Swap notebook: a 70-residue minibinder against N-acetylmuramoyl-L-alanine amidase

The target was N-acetylmuramoyl-L-alanine amidase from Paenibacillus, possibly a single domain of it.

Target sequence: MQLEIVWKGNEHTNSSDRKGEAPAIIVNHISAQSLTSLDAWYTCPDNKISSAHFAVSKNGTIHQYVSIERMAFSQGLEGERIALAPAFVVREKGMNPNRYAVSIEHEGMDGLLTEEQYQACLRLHRYIQRYVMKNWGHWISLDYEHVLGHFQIDAIRKANCPGPNFPWSRLYEDMRQMEEG

Starting binder sequence: NDDDDDDSEEDEELYKMVSKLYAKFLKLLVKKGPSMLKKMDEVYYDIATAENKKERKKVLEYYIKEIEKA

Modelled complex:
Amino acid sequence: MQLEIVWKGNEHTNSSDRKGEAPAIIVNHISAQSLTSLDAWYTCPDNKISSAHFAVSKNGTIHQYVSIERMAFSQGLEGERIALAPAFVVREKGMNPNRYAVSIEHEGMDGLLTEEQYQACLRLHRYIQRYVMKNWGHWISLDYEHVLGHFQIDAIRKANCPGPNFPWSRLYEDMRQMEEG
Amino acid sequence: NDDDDDDSEEDEELYKMVSKLYAKFLKLLVKKGPSMLKKMDEVYYDIATAENKKERKKVLEYYIKEIEKA
């Protein structure tokens, strides 16, 4: 089944050049608001500070705000804290992770995903992997080192992102099986 | 929502503890397989729901000790 993605970004949506970095990680976030509120926030002229590439709604709808080819303003990690990030890729690269991250917002308040939302999330990870391979010749492994939660980037300020009930074990197992099959 | 620079040494310690825990835990996921995946949900839930930095440190110390036994 082909993945349907609805473009929602506009001229007010924050993005910038990746400055030579290819996407290397996928980072999962909790929206803590409705899909409609995210659309409004990421297209608001007054929003100068944040954005994401994708959002996945509770009914499995996928909205896109920023091209994978560009940097979204999602992780919020700078300076000396980069060297302390739980994620090895972030420590190894030693730079603002926004430059090589692809960010997915999950509509919800506590990280629990509906079945439709979960299936869309899984397919979106594969879509991103294939897009990056096509456009950079680089294969993002869908594993625990490259598919992250915001807490693995900013463990103190974002300790609960993408929400306490996010289905990490299911996601990693399904991605592992998908990579083998 | 408030980061306090007066706590920067404690924050650095917590970052190092979280990094240590997740690095060790993720290696165990590769080594032991699906049974450890269910444990990841439990570990993350406890860290994500800790009320403050002090309680999060206690949770981290507990799980680091548990993982070192494995």

The structures here are modelled, and every effect on binding given below comes from a computed judgement of the interface, not from a laboratory measurement.

Step 1. The swap was p.Tyr44Lys, in helix 2 of the binder. It came out far behind the starting design in the prediction, so that design remained the current lead. Tyr44 had rested against the target's Phe151, Gly163, Pro164 and Trp168, and its side chain had hydrogen-bonded to the backbone of Cys161 and Gly163. With lysine, the model could not place the binder with confidence, so no new contacts can be read. The likely reason is the loss of an aromatic ring from a patch rich in rings and proline.

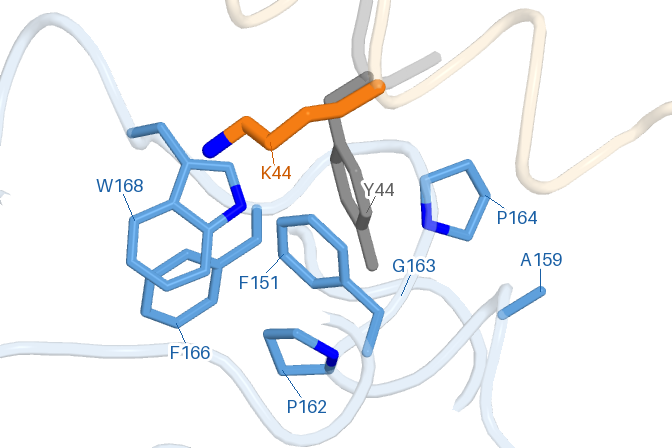
Close-up of p.Tyr44Lys laid onto the earlier design's pose, with the old side chain in gray, the new one in orange and target residues, including Phe151, Pro164 and Trp168, in blue. In every panel, a dashed line is a polar contact in that particular model; the discussion ignores those that don't recur across predictions.

Step 2. Next to it in helix 2, p.Tyr45Ile was tried. The swap was predicted to be strongly damaging, and the current lead was unchanged. Tyr45 had lain against the target's Pro164. Isoleucine is also greasy, but it is smaller and has no ring, and the complex was no longer modelled with confidence. An aromatic side chain probably suits this proline better than a branched aliphatic one.

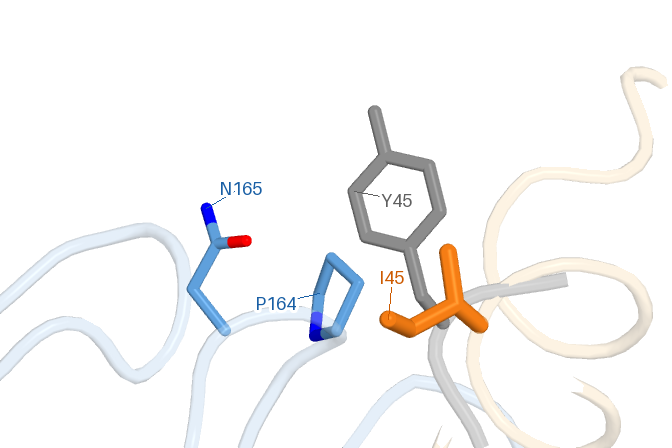
Close-up of p.Tyr45Ile beside the target's Pro164 and Asn165.

Step 3. Position 44 was revisited with p.Tyr44Arg. This too came out far behind in the prediction, and the starting design was kept. Arginine is long and can form hydrogen bonds, yet no trustworthy placement emerged to show whether it replaced any of the tyrosine's contacts with Phe151, Gly163, Pro164, Trp168 or the backbone of Cys161. As with lysine, a flexible, positively charged chain seems a poor stand-in for a ring here.

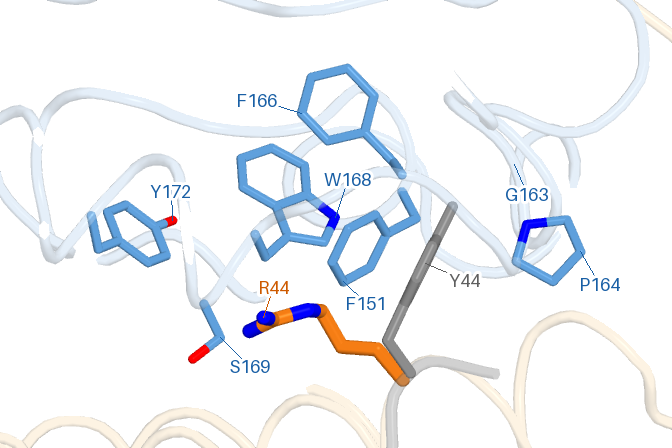
Close-up of p.Tyr44Arg, with the target's Phe151, Gly163, Pro164 and Trp168 among the residues drawn.

Step 4. The swap p.Tyr44Ala cut the same side chain down to a single methyl group. It was predicted to be damaging, though less severely than lysine or arginine, and it was not carried forward. Alanine can neither fill the space of the ring nor make the side-chain hydrogen bonds to the backbone of Cys161 and Gly163. Its pose was again uncertain. Losing the ring appears costly in itself, and putting a charged chain in its place appears to cost more.

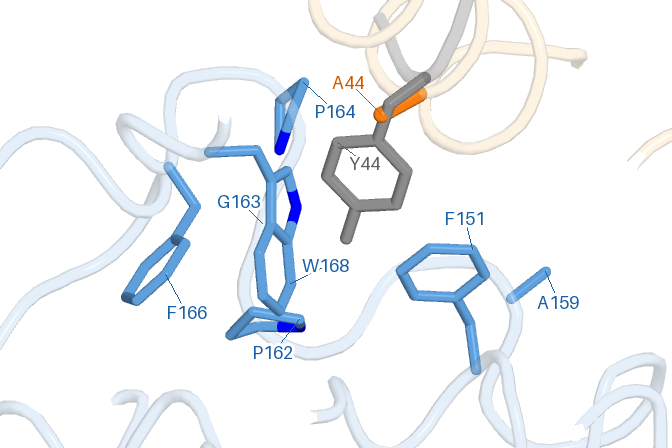
Close-up of p.Tyr44Ala near the target's Phe151, Pro162, Pro164 and Trp168.

Step 5. In helix 1, p.Glu12Asp kept the negative charge but shortened the side chain. The swap was predicted to be tolerated, with an outcome about level with the current lead, which stayed in place. Glu12 had touched the target's Leu84. Asp12 kept that contact and added a salt bridge with the target's Arg81, while the binder's Tyr22 gained contact with Gln152. The extra salt bridge brought no clear predicted gain, perhaps because the binder's Asp11 already paired with Arg81 in the starting design.

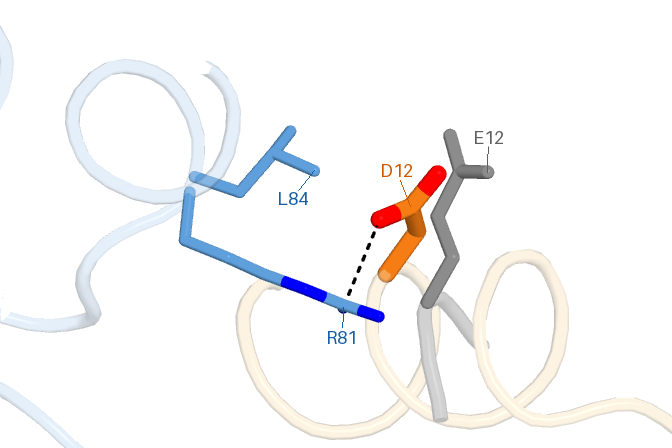
Close-up of p.Glu12Asp beside the target's Arg81 and Leu84.

Step 6. The swap p.Val43Ile, in helix 2, lengthened an aliphatic side chain slightly. It came out ahead in the prediction and was carried forward, making the starting design plus Ile43 the current lead. Neither valine nor isoleucine held a lasting contact with the target. The one recorded change was next door, where the binder's Tyr44 gained contact with Pro162. Any benefit was therefore probably indirect, and the contacts do not establish how it arose.

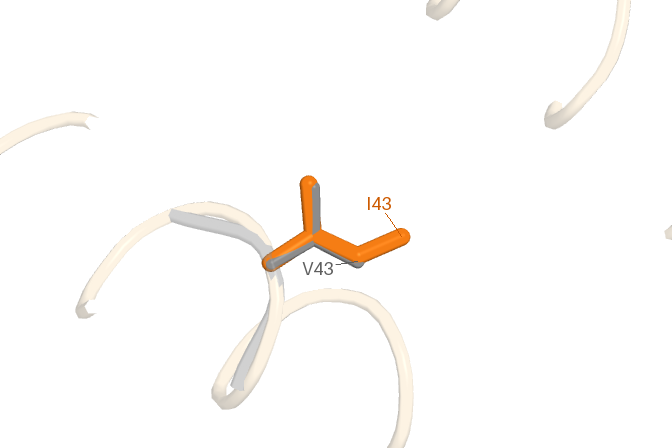
Close-up of p.Val43Ile, with no target residue near enough to be drawn.

Step 7. The swap p.Tyr15Arg, in helix 1, was tested on the new lead. It was predicted to be severely damaging, and the lead stood. Tyr15 had lain against the target's Leu84, Asp154, Ala155 and Ile156 and had hydrogen-bonded to Asp154. Arginine could in principle pair with that aspartate, but the model gave no reliable pose in which to see it. The tyrosine's ring, set among partly greasy neighbors, was probably worth more than a new positive charge.

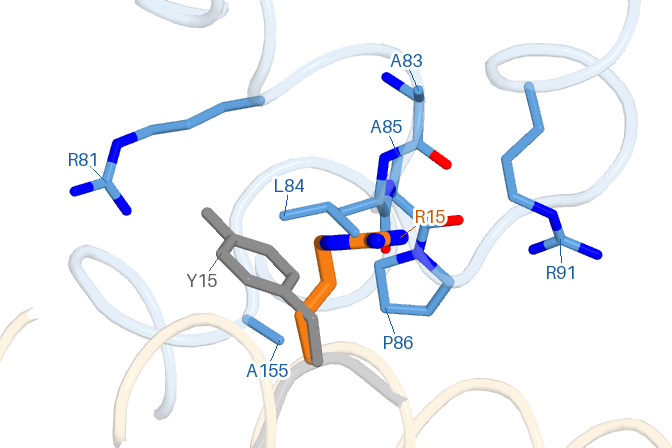
Close-up of p.Tyr15Arg laid onto the earlier design's pose, with the target's Arg81, Leu84, Pro86 and Ala155 among the residues drawn.

Step 8. Further along helix 1, p.Leu26Ser replaced a greasy side chain with a small polar one. The prediction put it roughly level with the current lead, so the swap was tolerated but not adopted. Leu26 had touched the target's Tyr144. Ser26 still did, and it also hydrogen-bonded to Glu145. That new polar contact may have made up for the lost greasy surface.

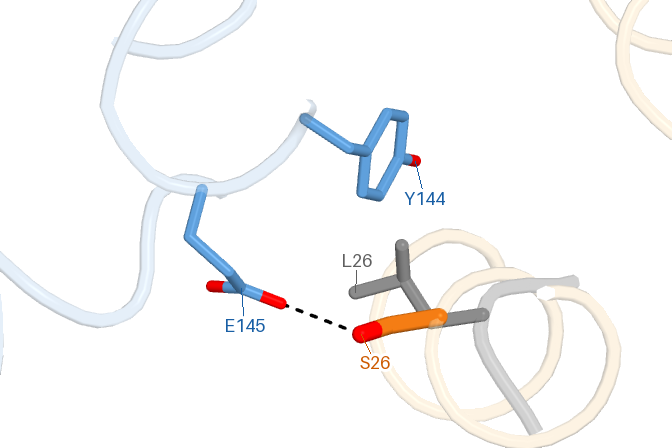
Close-up of p.Leu26Ser beside the target's Tyr144 and Glu145.

Step 9. The swap p.Leu37Phe, in helix 2, was predicted to be advantageous. It was carried forward, so the current lead now held Ile43 and Phe37. Leu37 had touched the target's Ser169, Tyr172 and Glu173, and Phe37 kept the first two. Elsewhere, the binder's Tyr22 reached Gln152, and the side chain of Tyr44 exchanged a hydrogen bond to the backbone of Gly163 for one to the backbone of Ala159. A larger aromatic surface facing Tyr172 is a plausible reason for the gain, although the number of direct contacts did not rise.

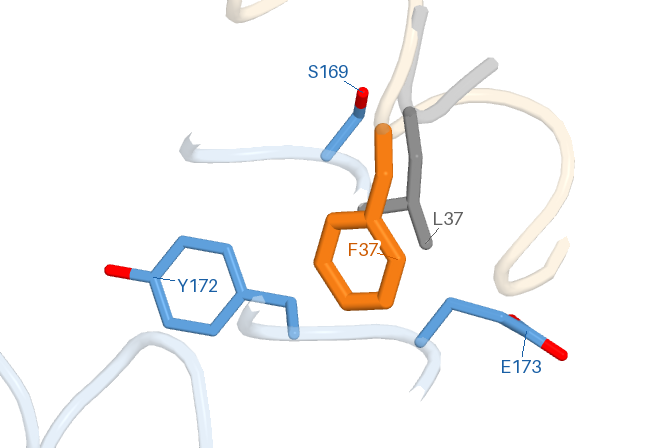
Close-up of p.Leu37Phe beside the target's Ser169, Tyr172 and Glu173.

Step 10. Also in helix 2, p.Asp41Trp exchanged a small acidic side chain for the largest aromatic one. It came out far behind in the prediction and was dropped. Asp41 had hydrogen-bonded to the backbone of the target's Trp168 and Ser169 and to the side chain of Ser169. No confident placement was obtained for the tryptophan variant. Tryptophan lacks the acidic group that made those polar contacts, and its bulk may also have been unwelcome.

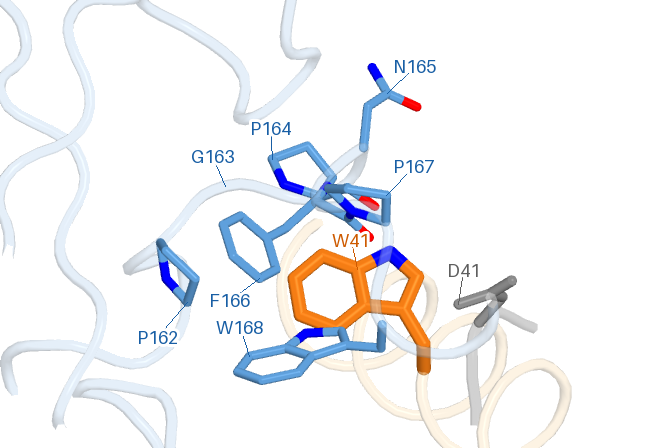
Close-up of p.Asp41Trp laid onto the earlier design's pose, with the target's Gly163, Pro164, Phe166 and Trp168 among the residues drawn.

Step 11. The swap p.Tyr22Phe, in helix 1, removed only a hydroxyl group. It was predicted to be damaging, and the current lead was retained. Tyr22 had touched the target's Pro86, Ala87, Phe88, Tyr144 and Gln152, and its side chain had hydrogen-bonded to the backbone of Tyr144. Phe22 kept contact with Tyr144 and met Phe151, but the only hydrogen bond left to Tyr144 came from the binder's own backbone. New contacts from Asp11 and Tyr15 to Arg81, and from Lys16 to Leu84, did not offset the change. The missing hydroxyl is the likeliest cause.

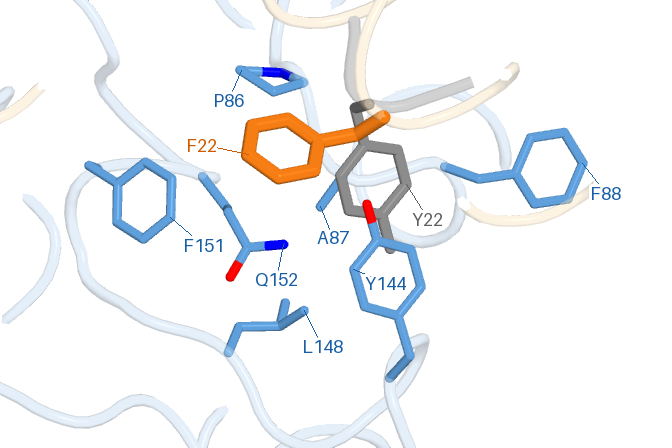
Close-up of p.Tyr22Phe, with the target's Pro86, Phe88, Tyr144 and Gln152 among the residues drawn.

Step 12. The swap p.Arg56Phe was in helix 3. It was predicted to be highly damaging, so Arg56 stayed. The arginine had rested against the target's Ala159, whereas the phenylalanine touched Ile156 instead. Two hydrogen bonds also appeared elsewhere, from the binder's Tyr22 to Gln152 and from Tyr44 to the backbone of Gly163. On contacts alone, so large a drop would not be expected, and its cause remains open.

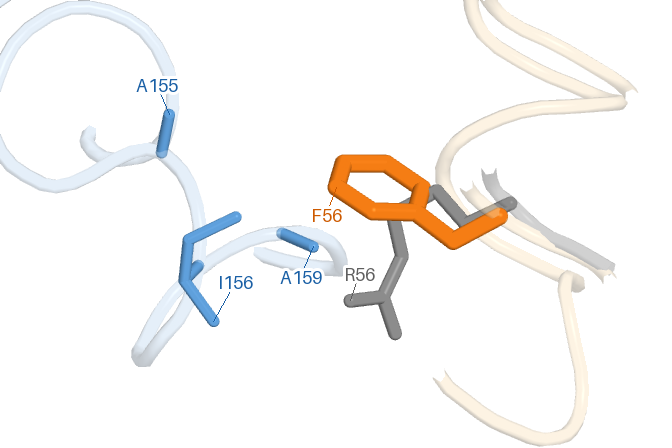
Close-up of p.Arg56Phe beside the target's Ala155, Ile156 and Ala159.

Step 13. Helix 1 was probed again at position 22, this time with p.Tyr22Ser. The variant fell far behind the current lead in the prediction and was not kept. Serine retains a hydroxyl but loses the whole ring that had reached Pro86, Ala87, Phe88, Tyr144 and Gln152 on the target, and the model had no confidence in its pose. Taken with the phenylalanine result, this suggests that the ring and the hydroxyl both matter at this position.

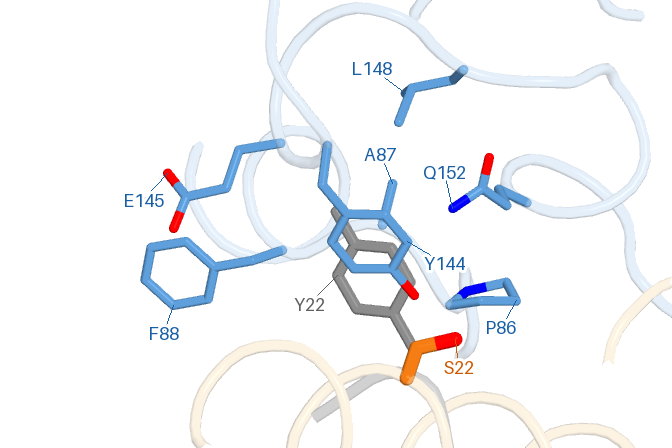
Close-up of p.Tyr22Ser, with the target's Pro86, Phe88, Tyr144 and Gln152 among the residues drawn.

Step 14. At position 26 of helix 1, p.Leu26His was predicted to be severely damaging, and leucine remained in the current lead. The contacts gave little warning of this. His26 still touched the target's Tyr144 and Glu145, as Leu26 had, and added a hydrogen bond to Glu145. Around it, Tyr22 lost contact with Ala87, and Tyr44 shifted a hydrogen bond from the backbone of Ala159 to that of Gly163. These changes look too small to explain the result.

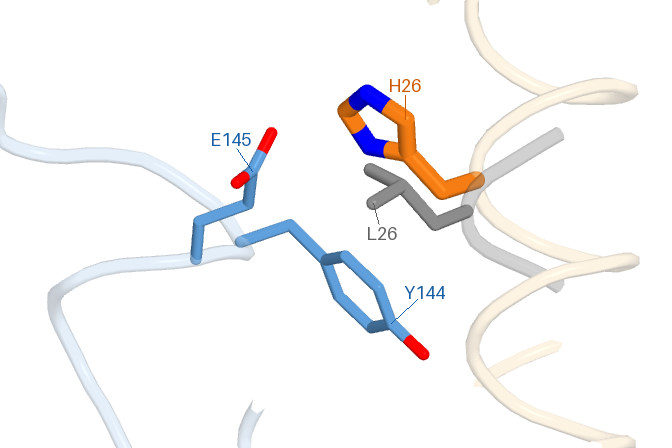
Close-up of p.Leu26His beside the target's Tyr144 and Glu145.

Step 15. The neighboring swap, p.Phe25Leu, also came out far behind in the prediction, and the lead was unchanged. Phe25 had rested against the target's Tyr144, while Leu25 made no lasting contact. The binder's Tyr22 and Met40 lost their own contacts with Tyr144 as well. Gains by Tyr15, Lys16 and Ser19 near Arg81, Leu84 and Ala85 did not compensate. Leucine, smaller and without a ring, was probably a weaker partner for Tyr144.

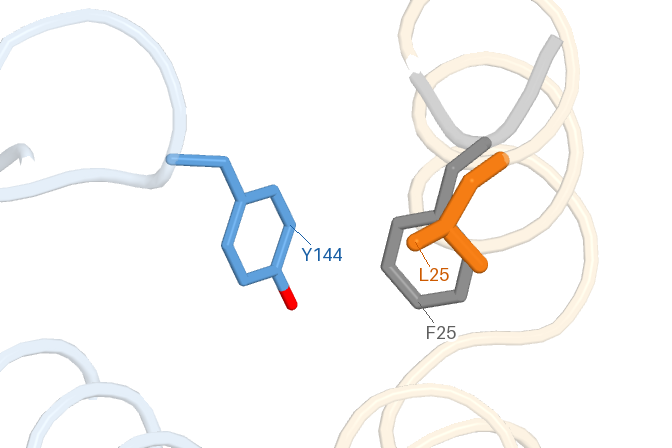
Close-up of p.Phe25Leu beside the target's Tyr144.

Step 16. In helix 2, p.Ala48Tyr put a large ring where there had been only a methyl group. It was predicted to be strongly damaging and was rejected. Ala48 had sat against the target's Asn160 and Pro164. The tyrosine variant had no dependable pose, so its contacts are unknown. The simplest inference is that this spot has little room for bulk.

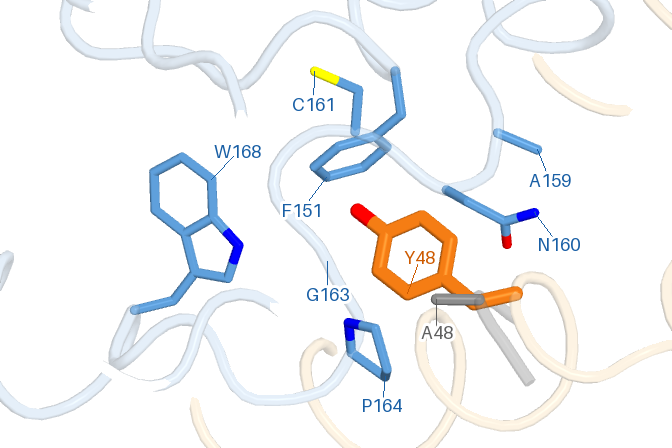
Close-up of p.Ala48Tyr, with the target's Ala159, Asn160, Gly163 and Pro164 among the residues drawn.

Step 17. One residue earlier in helix 2, p.Ile47Tyr was predicted to be advantageous. It joined Phe37 and Ile43 in the current lead. Ile47 had made only marginal contact with the target's Ala159. Tyr47 lay firmly against that residue, and its side chain hydrogen-bonded to the backbone of Ala155. Ala48 lost its contact with Asn160. The added hydrogen bond and larger surface plausibly account for the gain.

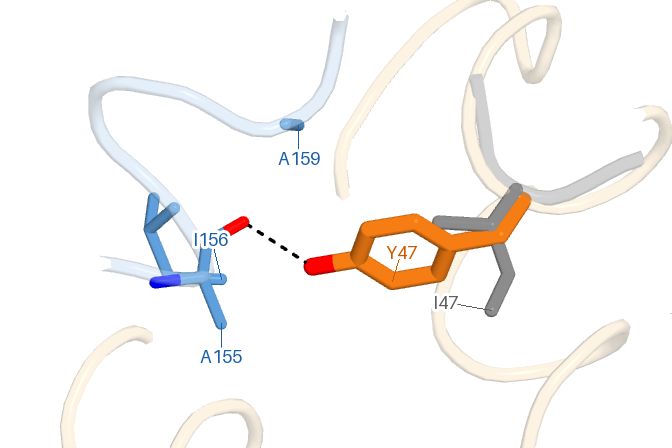
Close-up of p.Ile47Tyr beside the target's Ala155, Ile156 and Ala159.

Step 18. The swap p.Leu26Ser was repeated in helix 1, now on the updated lead. Once more it was predicted to be tolerated, about level with the lead, and leucine was kept. Leu26 had touched the target's Phe88, Tyr144 and Glu145. Ser26 gave up Phe88, kept Tyr144 and hydrogen-bonded to Glu145. Here too, a polar contact may have balanced the loss of greasy surface.

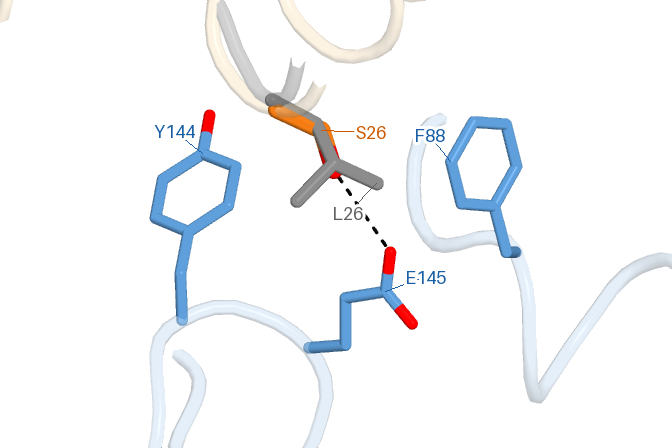
Close-up of p.Leu26Ser beside the target's Phe88, Tyr144 and Glu145.

The best design overall was therefore the one reached at step 17, carrying p.Leu37Phe, p.Val43Ile and p.Ile47Tyr. It came out far ahead of the starting design in the prediction, with a confidently modelled interface.

Final binder sequence: NDDDDDDSEEDEELYKMVSKLYAKFLKLLVKKGPSMFKKMDEIYYDYATAENKKERKKVLEYYIKEIEKA

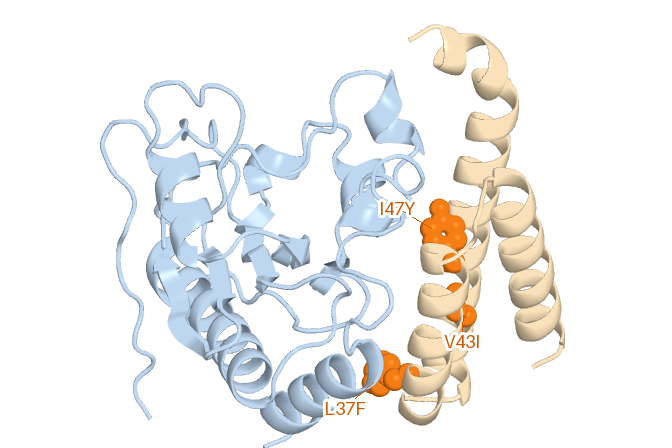
The whole final complex, with the target in pale blue, the binder in pale orange and the side chains that differ from the start shown as orange spheres.

What the predictions favor against this target is a binder whose first two helices present well-placed aromatic side chains. In helix 1, Tyr15 faces the target's Leu84 and Asp154 to Ile156, and arginine did not replace it. Tyr22 appears to need both its ring and its hydroxyl, since phenylalanine and serine each fell behind. Phe25 is favored over leucine against Tyr144. Position 26 is more permissive, but not freely so: leucine and serine were about equal, while histidine was strongly disfavored for reasons the contacts do not show. At position 12, either acidic residue was acceptable.

In helix 2, position 44 calls for tyrosine among Phe151, Pro164 and Trp168. Alanine was disfavored there, and lysine and arginine more so. Tyr45 is favored over isoleucine beside Pro164. Phenylalanine at 37 and tyrosine at 47 were each predicted to help, as was isoleucine at 43, though that residue does not touch the target. Aromatic bulk is not welcome everywhere, however. Position 41 favors a small acidic side chain that can hydrogen-bond around Trp168 and Ser169, and position 48 favors alanine over tyrosine. In helix 3, Arg56 is best left alone rather than changed to phenylalanine, although the reason is unclear. The pattern to avoid is trading a buried-looking tyrosine for a charged or small side chain, or forcing a large ring into a place held by a small residue.